# Designing a minibinder for an NTF2 family protein

A binder at this site has to cover aromatic rings, which favor nonpolar neighbors, while accommodating the charged side chains and backbone groups among them, which need polar partners once water is displaced. The target is a nuclear transport factor 2 (NTF2) family protein from Aureivirga, and the binder has 65 residues. All structures and binding effects here are computed, not measured.

Target sequence: MKEMNKAEEEVWKLEEKYWEVLTNLDLDSYLKLWDEELVAWPSWSENIRTKNEIGGSINFVKQGEFLEFSYTLKPYSVKQYDCVVISIYVVKYIFKNTVTNQIESSKSTRILHTWKKDNGAWKIIGGMNTDPV

Starting binder: MSSSKNKKIKEYTLSYPGGRVRVKVEVGDDDDPSEIFERLKAAVGDDEELKEQAFIVVLNKLRPP

Modelled complex:
């Protein structure tokens, strides 16, 4: 991925913010990044999820106070189509046990987010993830 | 409109230094991770090491949307 235009750069910075928000387990800020009419299909779910349903993983992870989260992002494509930007990237993340220093979870996940600019703000209107093969 | 809740028995393997424990719990299509974790906790009882492993097993099924 070489040169990004202004919209693509704005969306990529929002993807960085997305993961920072997840690191802080900030449910309110997480939900504000998503459009009210979002559709998402997270890999842990049999069904498509709406905004009322996408915060479940944050609520679960909050119960794991013994874990420290860290991640790295690798963008593969961030491309504007009119008022829409599609971002495609890999996140590699770990959860480390703060008592034992053992890594309890280590994942590499492909993310696709569709962002739409509406009323001057970029919001995620759709998302899906999958593990690499 | 009725929401069909299909419930399936899913088996989870909880690993600890002494071995493995296999736990079967009922999981519905709309169950969130906290609900699955609660059922695993109930199945393993008062064993804190197995409860921590139950959390880690559910954690390893998650991917952020």
């Amino acid at each position: 991925m070489k040169e990004m235009n202004k919209a693509e750069e704005e969306v990529w910075k929002l993807e960085e913010k997305y993961w920072e928000v997840l690191t802080n387990l900030d449910l309110d800020s997480y939900l504000k990044l998503w459009d009210e009419e979002l559709v998402a299909w997270p890999s842990w779910s049999e069904n498509i999820r709406t905004k009322n349903e996408i915060g479940g993983s944050i609520n679960f992870v909050k119960q794991g106070e013994f874990l420290e989260f860290s991640y790295t992002l690798k963008p593969y494509s961030v491309k504007q189509y009119d008022c829409v930007v599609i971002s495609i990237y890999v996140v590699k993340y770990i959860f480390k046990n703060t008592v034992t220093n053992q890594i309890e979870s280590s994942k590499s996940t492909r993310i696709l987010h569709t962002w739409k600019k509406d009323n001057g703000a970029w919001k995620i209107i759709g998302g899906m993830n999958t593990d690499p093969v | 409109m009725s929401s069909s809740k299909n419930k399936k028995i899913k088996e989870y393997t909880l690993s600890y230094p002494g071995g493995r424990v296999r736990v079967k719990v009922e999981v519905g299509d709309d169950d969130d991770p906290s609900e699955i974790f609660e059922r695993l906790k109930a199945a393993v009882g008062d064993d804190e090491e197995l409860k921590e492993q139950a959390f880690i097993v559910v954690l390893n099924k998650l991917r952020p949307p």

Each mutant is built on the running best, initially the starting binder, and compared with it. Swaps always refer to the binder.

## 1. D29K, F37T, I56R, R63Q

With D29K, F37T, I56R and R63Q, predicted affinity falls sharply. In the starting binder, Phe37 rests against target Phe60 and Gln63, while binder Arg63 forms a salt bridge with target Asp131. Threonine offers less surface and glutamine no charge, but the mutant cannot be placed reliably, so the damage cannot be traced to one swap.

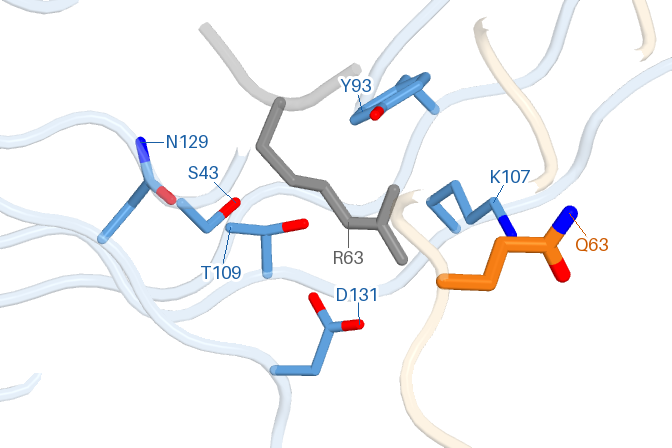
R63Q overlaid on the earlier pose, with the old side chain gray, the new one orange and target residues, including Lys107 and Asp131, blue. Dashes in these pictures mark polar contacts in a single prediction; a bond that most other predictions lack is treated as absent in the text.

## 2. L62I

L62I leaves predicted affinity about the same. In the binder's C-terminal tail, isoleucine keeps leucine's contacts with target Trp44 and Phe60 and its backbone hydrogen bond to Tyr93, losing only the contact with Ser57. Either isomer seems able to cover the rings, and leucine stays.

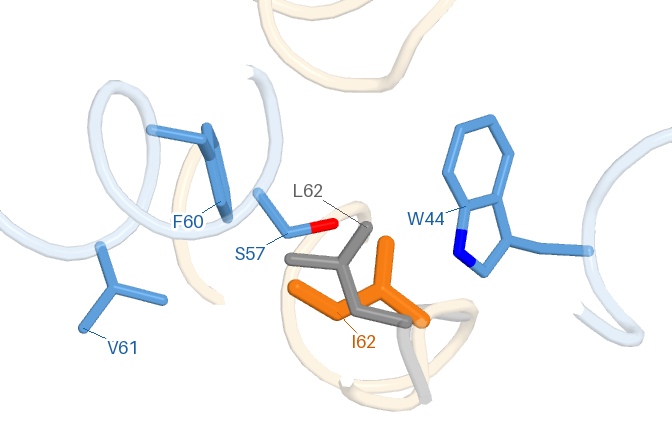
L62I beside target Trp44, Ser57 and Phe60.

## 3. P64L, P65Q

P64L and P65Q make the modelled interaction stronger, and both are carried forward. Binder Pro64 touches target Trp19 and Tyr93; leucine also reaches Phe69 and Phe95, plausibly filling this aromatic pocket better. At the binder's tip, Gln65 keeps a backbone hydrogen bond to target Tyr18 but loses the one to His113. Neither swap is tested alone.

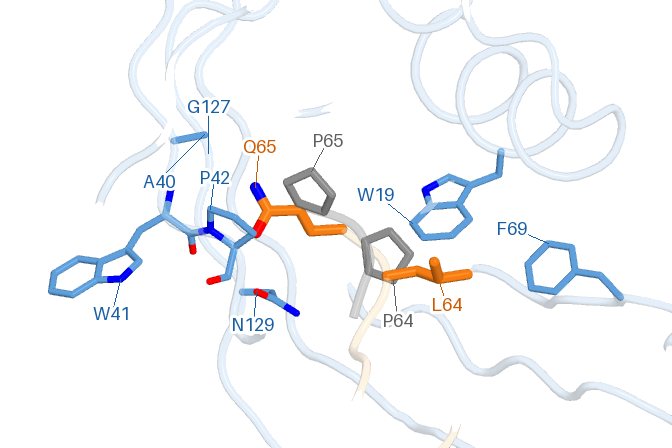
P64L and P65Q near target Trp19, Pro42, Phe69 and Asn129.

## 4. S34K, E52D, I56K

The predicted effect of S34K, E52D and I56K is strongly negative. Beforehand, Ser34 in the binder's first helix hydrogen-bonds to target Gln63 and the backbone of Phe60, while the binder's Glu52 and Ile56 lie against target Phe66. Lysine may be too long for the serine's niche, though no dependable pose is available to check this.

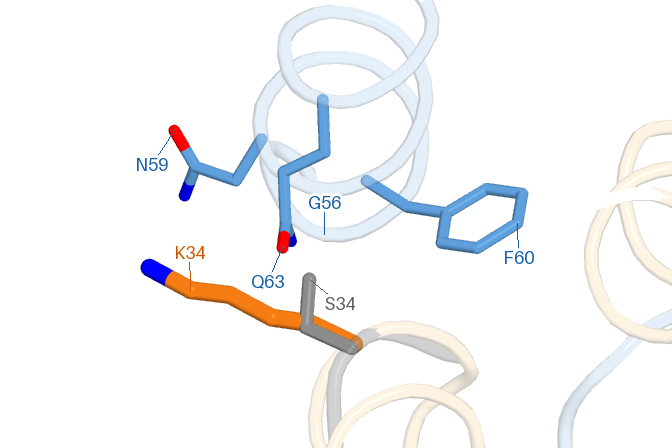
S34K superimposed on the earlier pose, near target Asn59, Phe60 and Gln63.

## 5. D29E, K41R, Q65K

Combining D29E, K41R and Q65K makes the modelled interaction much weaker. The first two swaps preserve charge, near target Glu46 and Gln63 respectively. The third adds a charge where binder Gln65 nestles against target Pro42 and Asn129. Burying it could be costly, but the mutant's placement is too uncertain to tell.

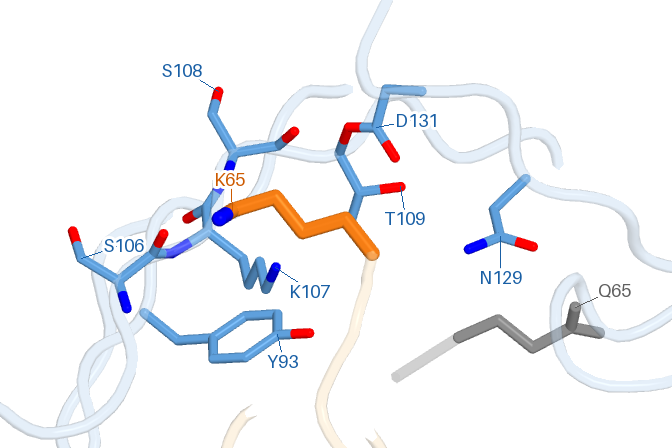
Q65K overlaid on the earlier pose, with target Lys107, Asn129 and Asp131.

## 6. P33M, V58L, L64I

Predicted affinity falls steeply with P33M, V58L and L64I. In the running best, Pro33 and Val58 both meet target Phe60, and binder Leu64 occupies the aromatic pocket. All the replacements are nonpolar, yet no convincing complex emerges, suggesting that shape matters as well as hydrophobicity.

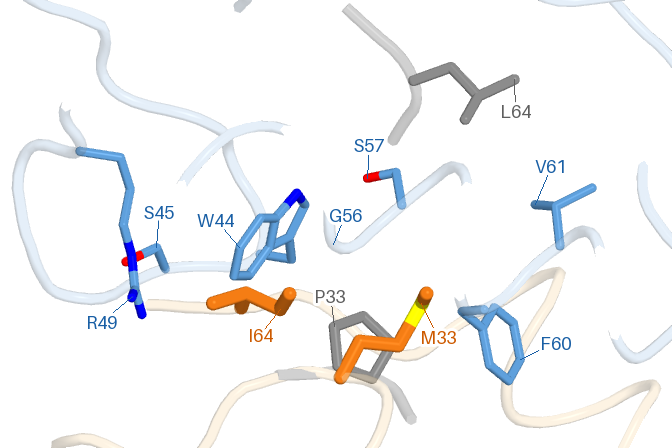
L64I and P33M laid onto the earlier pose, with target Trp44, Ser57 and Phe60.

## 7. E38H, V58E, Q65G

E38H, V58E and Q65G have a negative predicted effect. Binder Glu58 loses valine's contact with target Phe60, as might be expected of a carboxylate beside a nonpolar ring. The binder's Gly65 only grazes target Tyr18 and Asn129, and its His38 finds no lasting partner. The pose also shifts, taking binder Phe55 off target Phe60, so several losses may contribute.

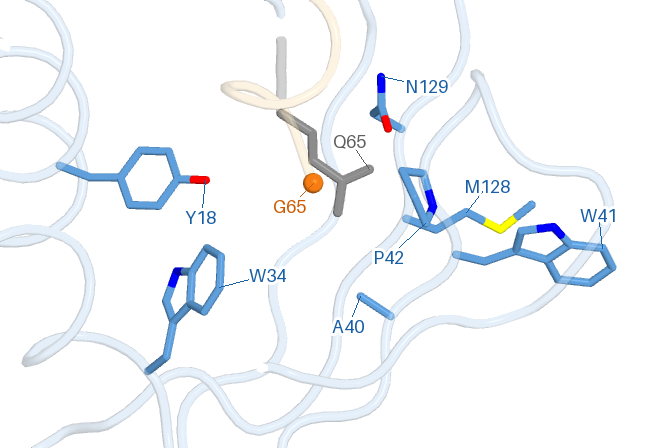
Q65G near target Tyr18, Pro42 and Asn129.

## 8. P33V, E38A, R63K, L64G

The modelled interaction gets far weaker with P33V, E38A, R63K and L64G. Glycine removes the binder side chain that touches target Trp19, Phe69, Tyr93 and Phe95, a likely cost. The binder's contacts with target Trp44 and Asp131 may suffer too, but without a trustworthy pose the effects cannot be separated.

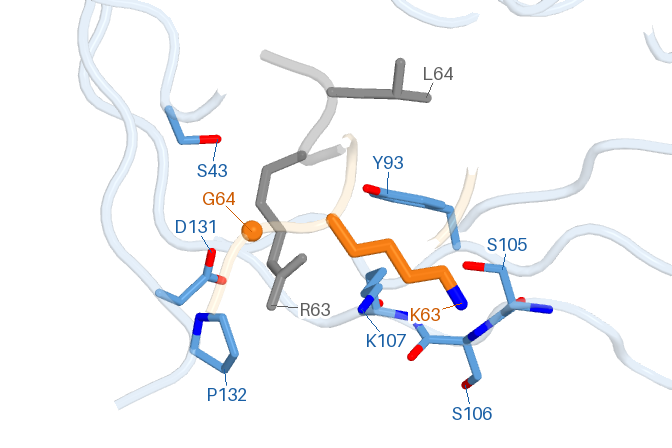
L64G and R63K superimposed on the earlier pose, near target Tyr93, Lys107 and Asp131.

## 9. E38Q, N60R, K61Q

With E38Q, N60R and K61Q, predicted affinity rises, and this mutant becomes the running best. In the binder's second helix, Arg60 gives up asparagine's hydrogen bond to target Ser105 and gains a salt bridge with Glu104. That charge pairing is a plausible contributor, though it is not isolated. Binder Gln38 only brushes target Gln63, and binder Gln61 makes no persistent contact.

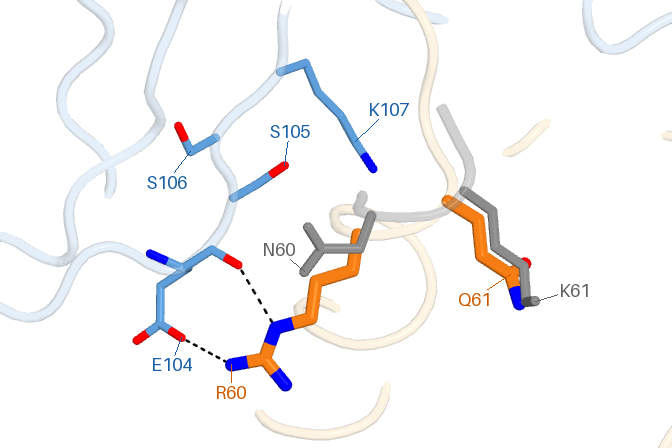
N60R and K61Q alongside target Glu104, Ser105 and Lys107.

## 10. D29V, S34D, R39A, I56K

The predicted effect of D29V, S34D, R39A and I56K is positive, and all four are kept. Binder Asp34 retains the hydrogen bond to target Gln63 and gains packing against Gly56, Asn59 and Phe60. Binder Lys56 takes over from Arg60 in pairing with target Glu104, while the binder's Val29 and Ala39 make little or no contact. I56K also appears in mutant 4, a reminder that a group's outcome says little about each member.

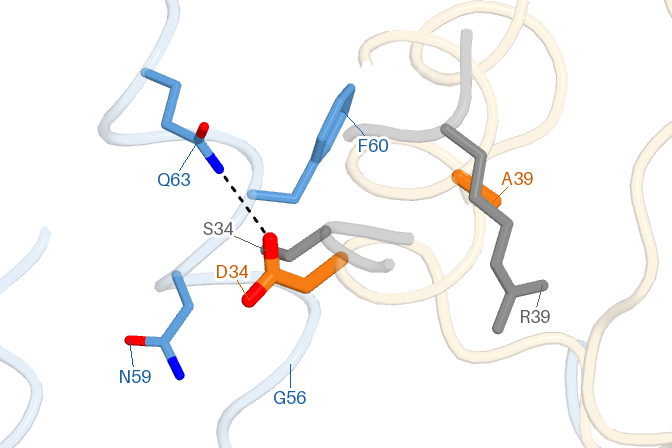
S34D and R39A, with target Gly56, Asn59, Phe60 and Gln63.

## 11. R63Y

R63Y alone makes the modelled interaction stronger and joins the running best. Tyrosine forfeits the salt bridge to target Asp131 but lies against Trp44, Lys107, Thr109 and Asp131. Broader packing and relief of repulsion from target Lys107 probably outweigh that loss. Elsewhere, binder Asp31 gains hydrogen bonds with target Glu46 and Arg49, while binder Asp32 loses its salt bridge to the latter.

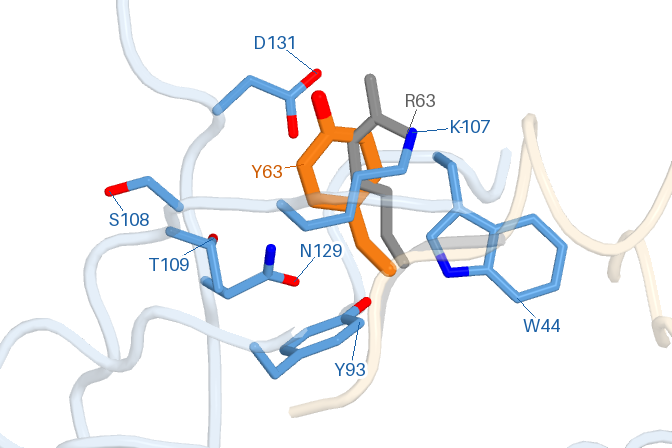
R63Y among target Trp44, Lys107, Thr109 and Asp131.

## 12. D30E, D31G, K41R, L64M

Predicted affinity falls a long way with D30E, D31G, K41R and L64M. In the running best, loop residues Asp30 and Asp31 hydrogen-bond to the target loop bearing Ser45, Glu46 and Arg49. Glycine could loosen this arrangement, and flexible methionine might suit the aromatic pocket less well than leucine. Both ideas are tentative because the mutant has no well-defined pose.

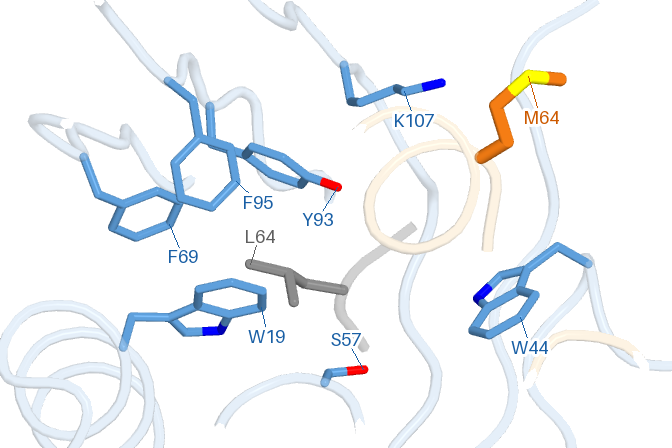
L64M overlaid on the earlier pose, among target Trp19, Phe69, Tyr93 and Phe95.

## 13. Y12F, K56I

Y12F and K56I have a large negative predicted effect. Isoleucine cannot reproduce the salt bridge from binder Lys56 to target Glu104, and no reliable pose is found. Earlier designs dock with Ile56, however, so that loss may not be the whole explanation. Binder Tyr12 has no regular target contact, but its hydroxyl could matter to the fold.

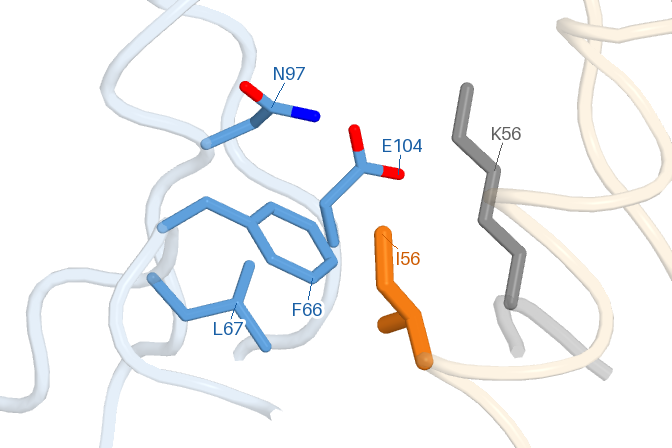
K56I near target Phe66, Asn97 and Glu104.

## 14. V29L, F37V, R60K, L62I

V29L, F37V, R60K and L62I leave the modelled interaction much weaker. L62I is neutral in mutant 2 and binder Val29 is peripheral, so suspicion falls on losing the binder's Phe37 ring beside target Phe60, or on altering its Arg60, now paired again with target Glu104. The uncertain pose cannot settle the question.

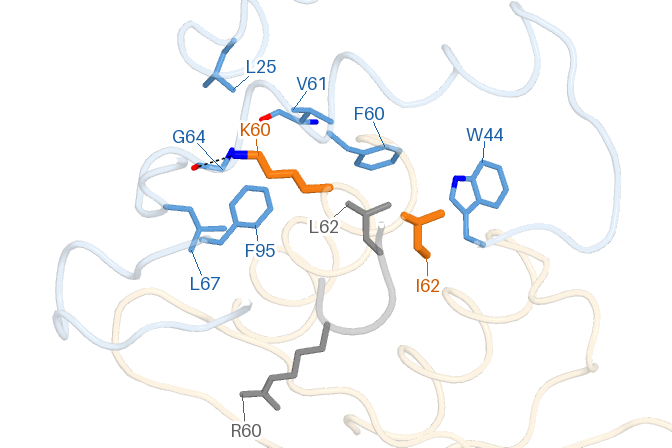
L62I and R60K, with target Trp44, Phe60 and Phe95.

## 15. G28S, D31Q, F37Y

For G28S, D31Q and F37Y, the predicted effect is strongly negative. Binder Tyr37 keeps phenylalanine's contacts, and position 28 remains off the interface. Binder Gln31, however, loses aspartate's hydrogen bonds with target Glu46 and Arg49 and merely skims Trp44. Its neighbor Asp30 also lets go of target Ser45, making disruption of this binder loop the likeliest cause.

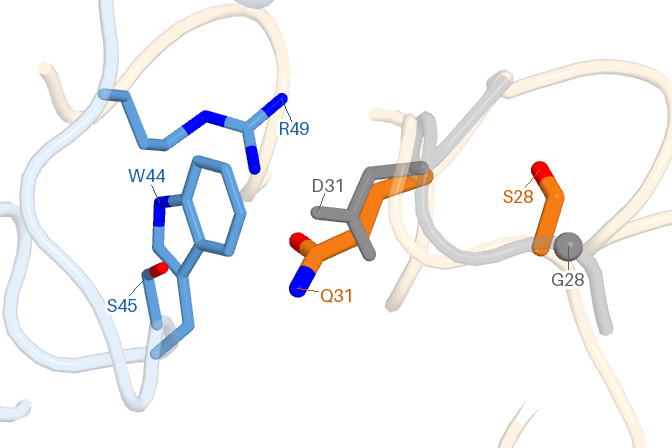
D31Q and G28S, with the old binder laid onto the new pose near target Trp44, Ser45 and Arg49.

## 16. P33H

With P33H alone, predicted affinity falls sharply. Histidine still touches target Trp44 and Phe60 and hydrogen-bonds to Ser57, but lacks proline's packing against Gly56 and Ser57. The binder's Asp30 and Asp31 lose hydrogen bonds to target Ser45 and Glu46. Compact, rigid proline probably lets the first helix and its preceding loop sit close to the target.

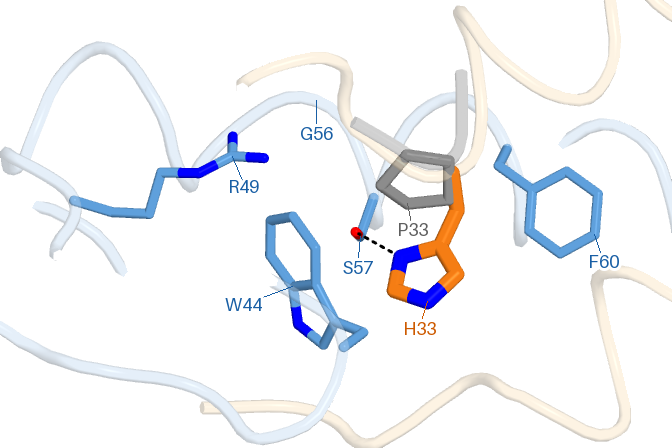
P33H beside target Trp44, Gly56, Ser57 and Phe60.

## 17. R60I

The modelled interaction gets far weaker with R60I. Binder Arg60 forms a salt bridge with target Glu104 and a backbone hydrogen bond with Lys107; the mutant cannot be positioned with confidence. Arginine and the original asparagine can both hydrogen-bond to this target strand through their side chains, whereas isoleucine cannot, which may explain the loss.

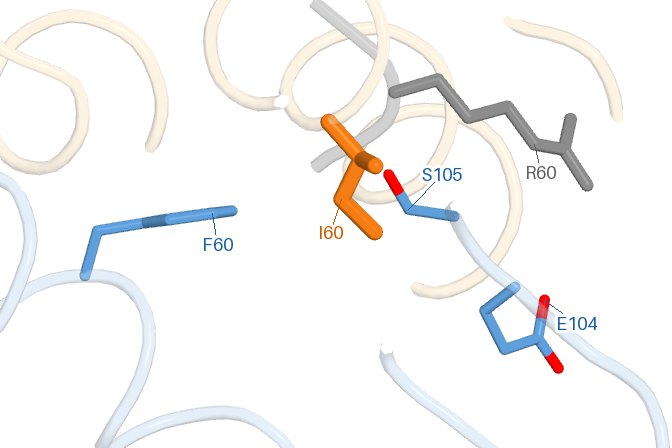
R60I laid onto the earlier pose, near target Glu104 and Ser105.

## 18. G18K, F37Y

The predicted effect of G18K and F37Y is roughly neutral, and neither is kept. Binder position 18 stays clear of the target, while tyrosine meets target Phe60 and Gln63 just as phenylalanine does. Either ring appears acceptable, which points further toward D31Q, or possibly G28S, as the problem in mutant 15.

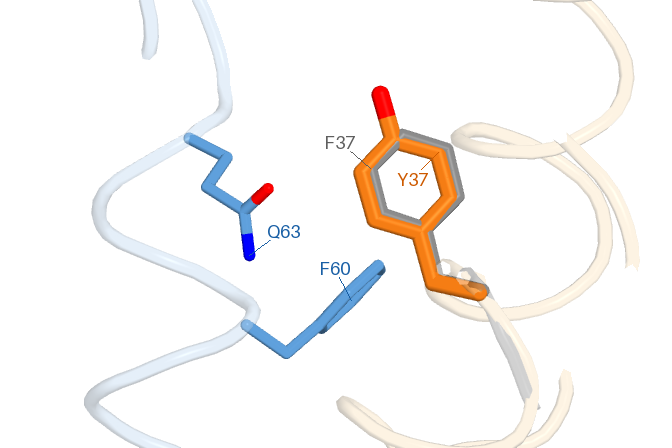
F37Y against target Phe60 and Gln63.

## 19. V29D, D31Q, K56I

Predicted affinity falls steeply with V29D, D31Q and K56I. Binder Val29 hardly reaches target Asn47, but the other swaps replace the aspartate that bonds to the backbone of target Glu46 and the lysine that pairs with Glu104. The result echoes mutants 13 and 15, although no credible pose shows which loss dominates.

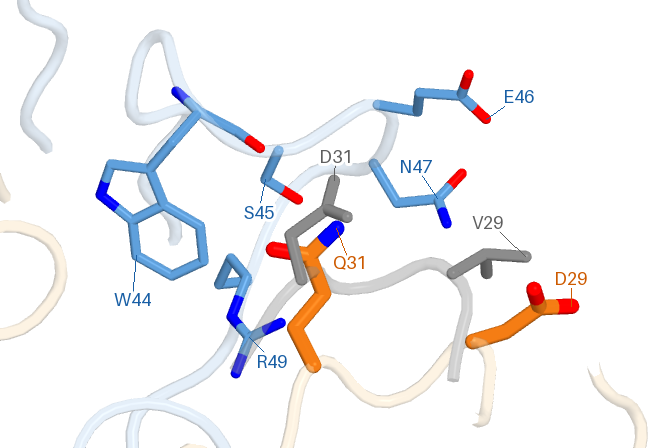
D31Q and V29D near target Ser45, Glu46, Asn47 and Arg49.

## The resulting design

Mutant 11 is the overall best, with predicted affinity far above the starting binder's and a confidently modelled interface. It carries D29V, S34D, E38Q, R39A, I56K, N60R, K61Q, R63Y, P64L and P65Q.

Final sequence: MSSSKNKKIKEYTLSYPGGRVRVKVEVGVDDDPDEIFQALKAAVGDDEELKEQAFKVVLRQLYLQ

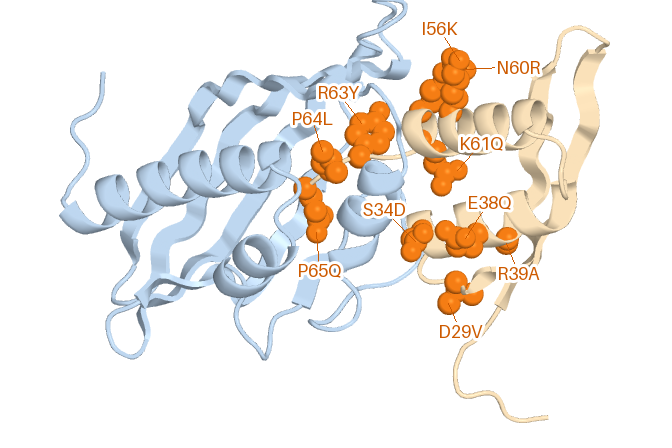
The final complex, with the target pale blue, the binder pale orange and side chains that differ from the start as orange spheres.

## What this target wants from a binder

The predictions favor nonpolar cover for target Phe60, supplied by binder Pro33, Phe37, Phe55, Val58, Leu59 and Leu62. Binder position 37 appears to accept tyrosine, and position 62 isoleucine. In the tail, they favor leucine at 64 for the pocket of target Trp19, Phe69, Tyr93 and Phe95, and tyrosine at 63 beside target Lys107. Only the tyrosine's benefit is isolated by a single swap.

Around this core, the models prefer binder Lys56 and Arg60 facing target Glu104, binder Asp31 against the backbone of target Glu46, and a short polar side chain at binder position 34 for target Gln63.

The predictions argue most directly against histidine at binder position 33 and isoleucine at 60. Combined swaps also suggest avoiding a charge at 58, loss of the ring at 37, glycine in the tail, and replacement of the binder's Asp31, Lys56 or Leu64.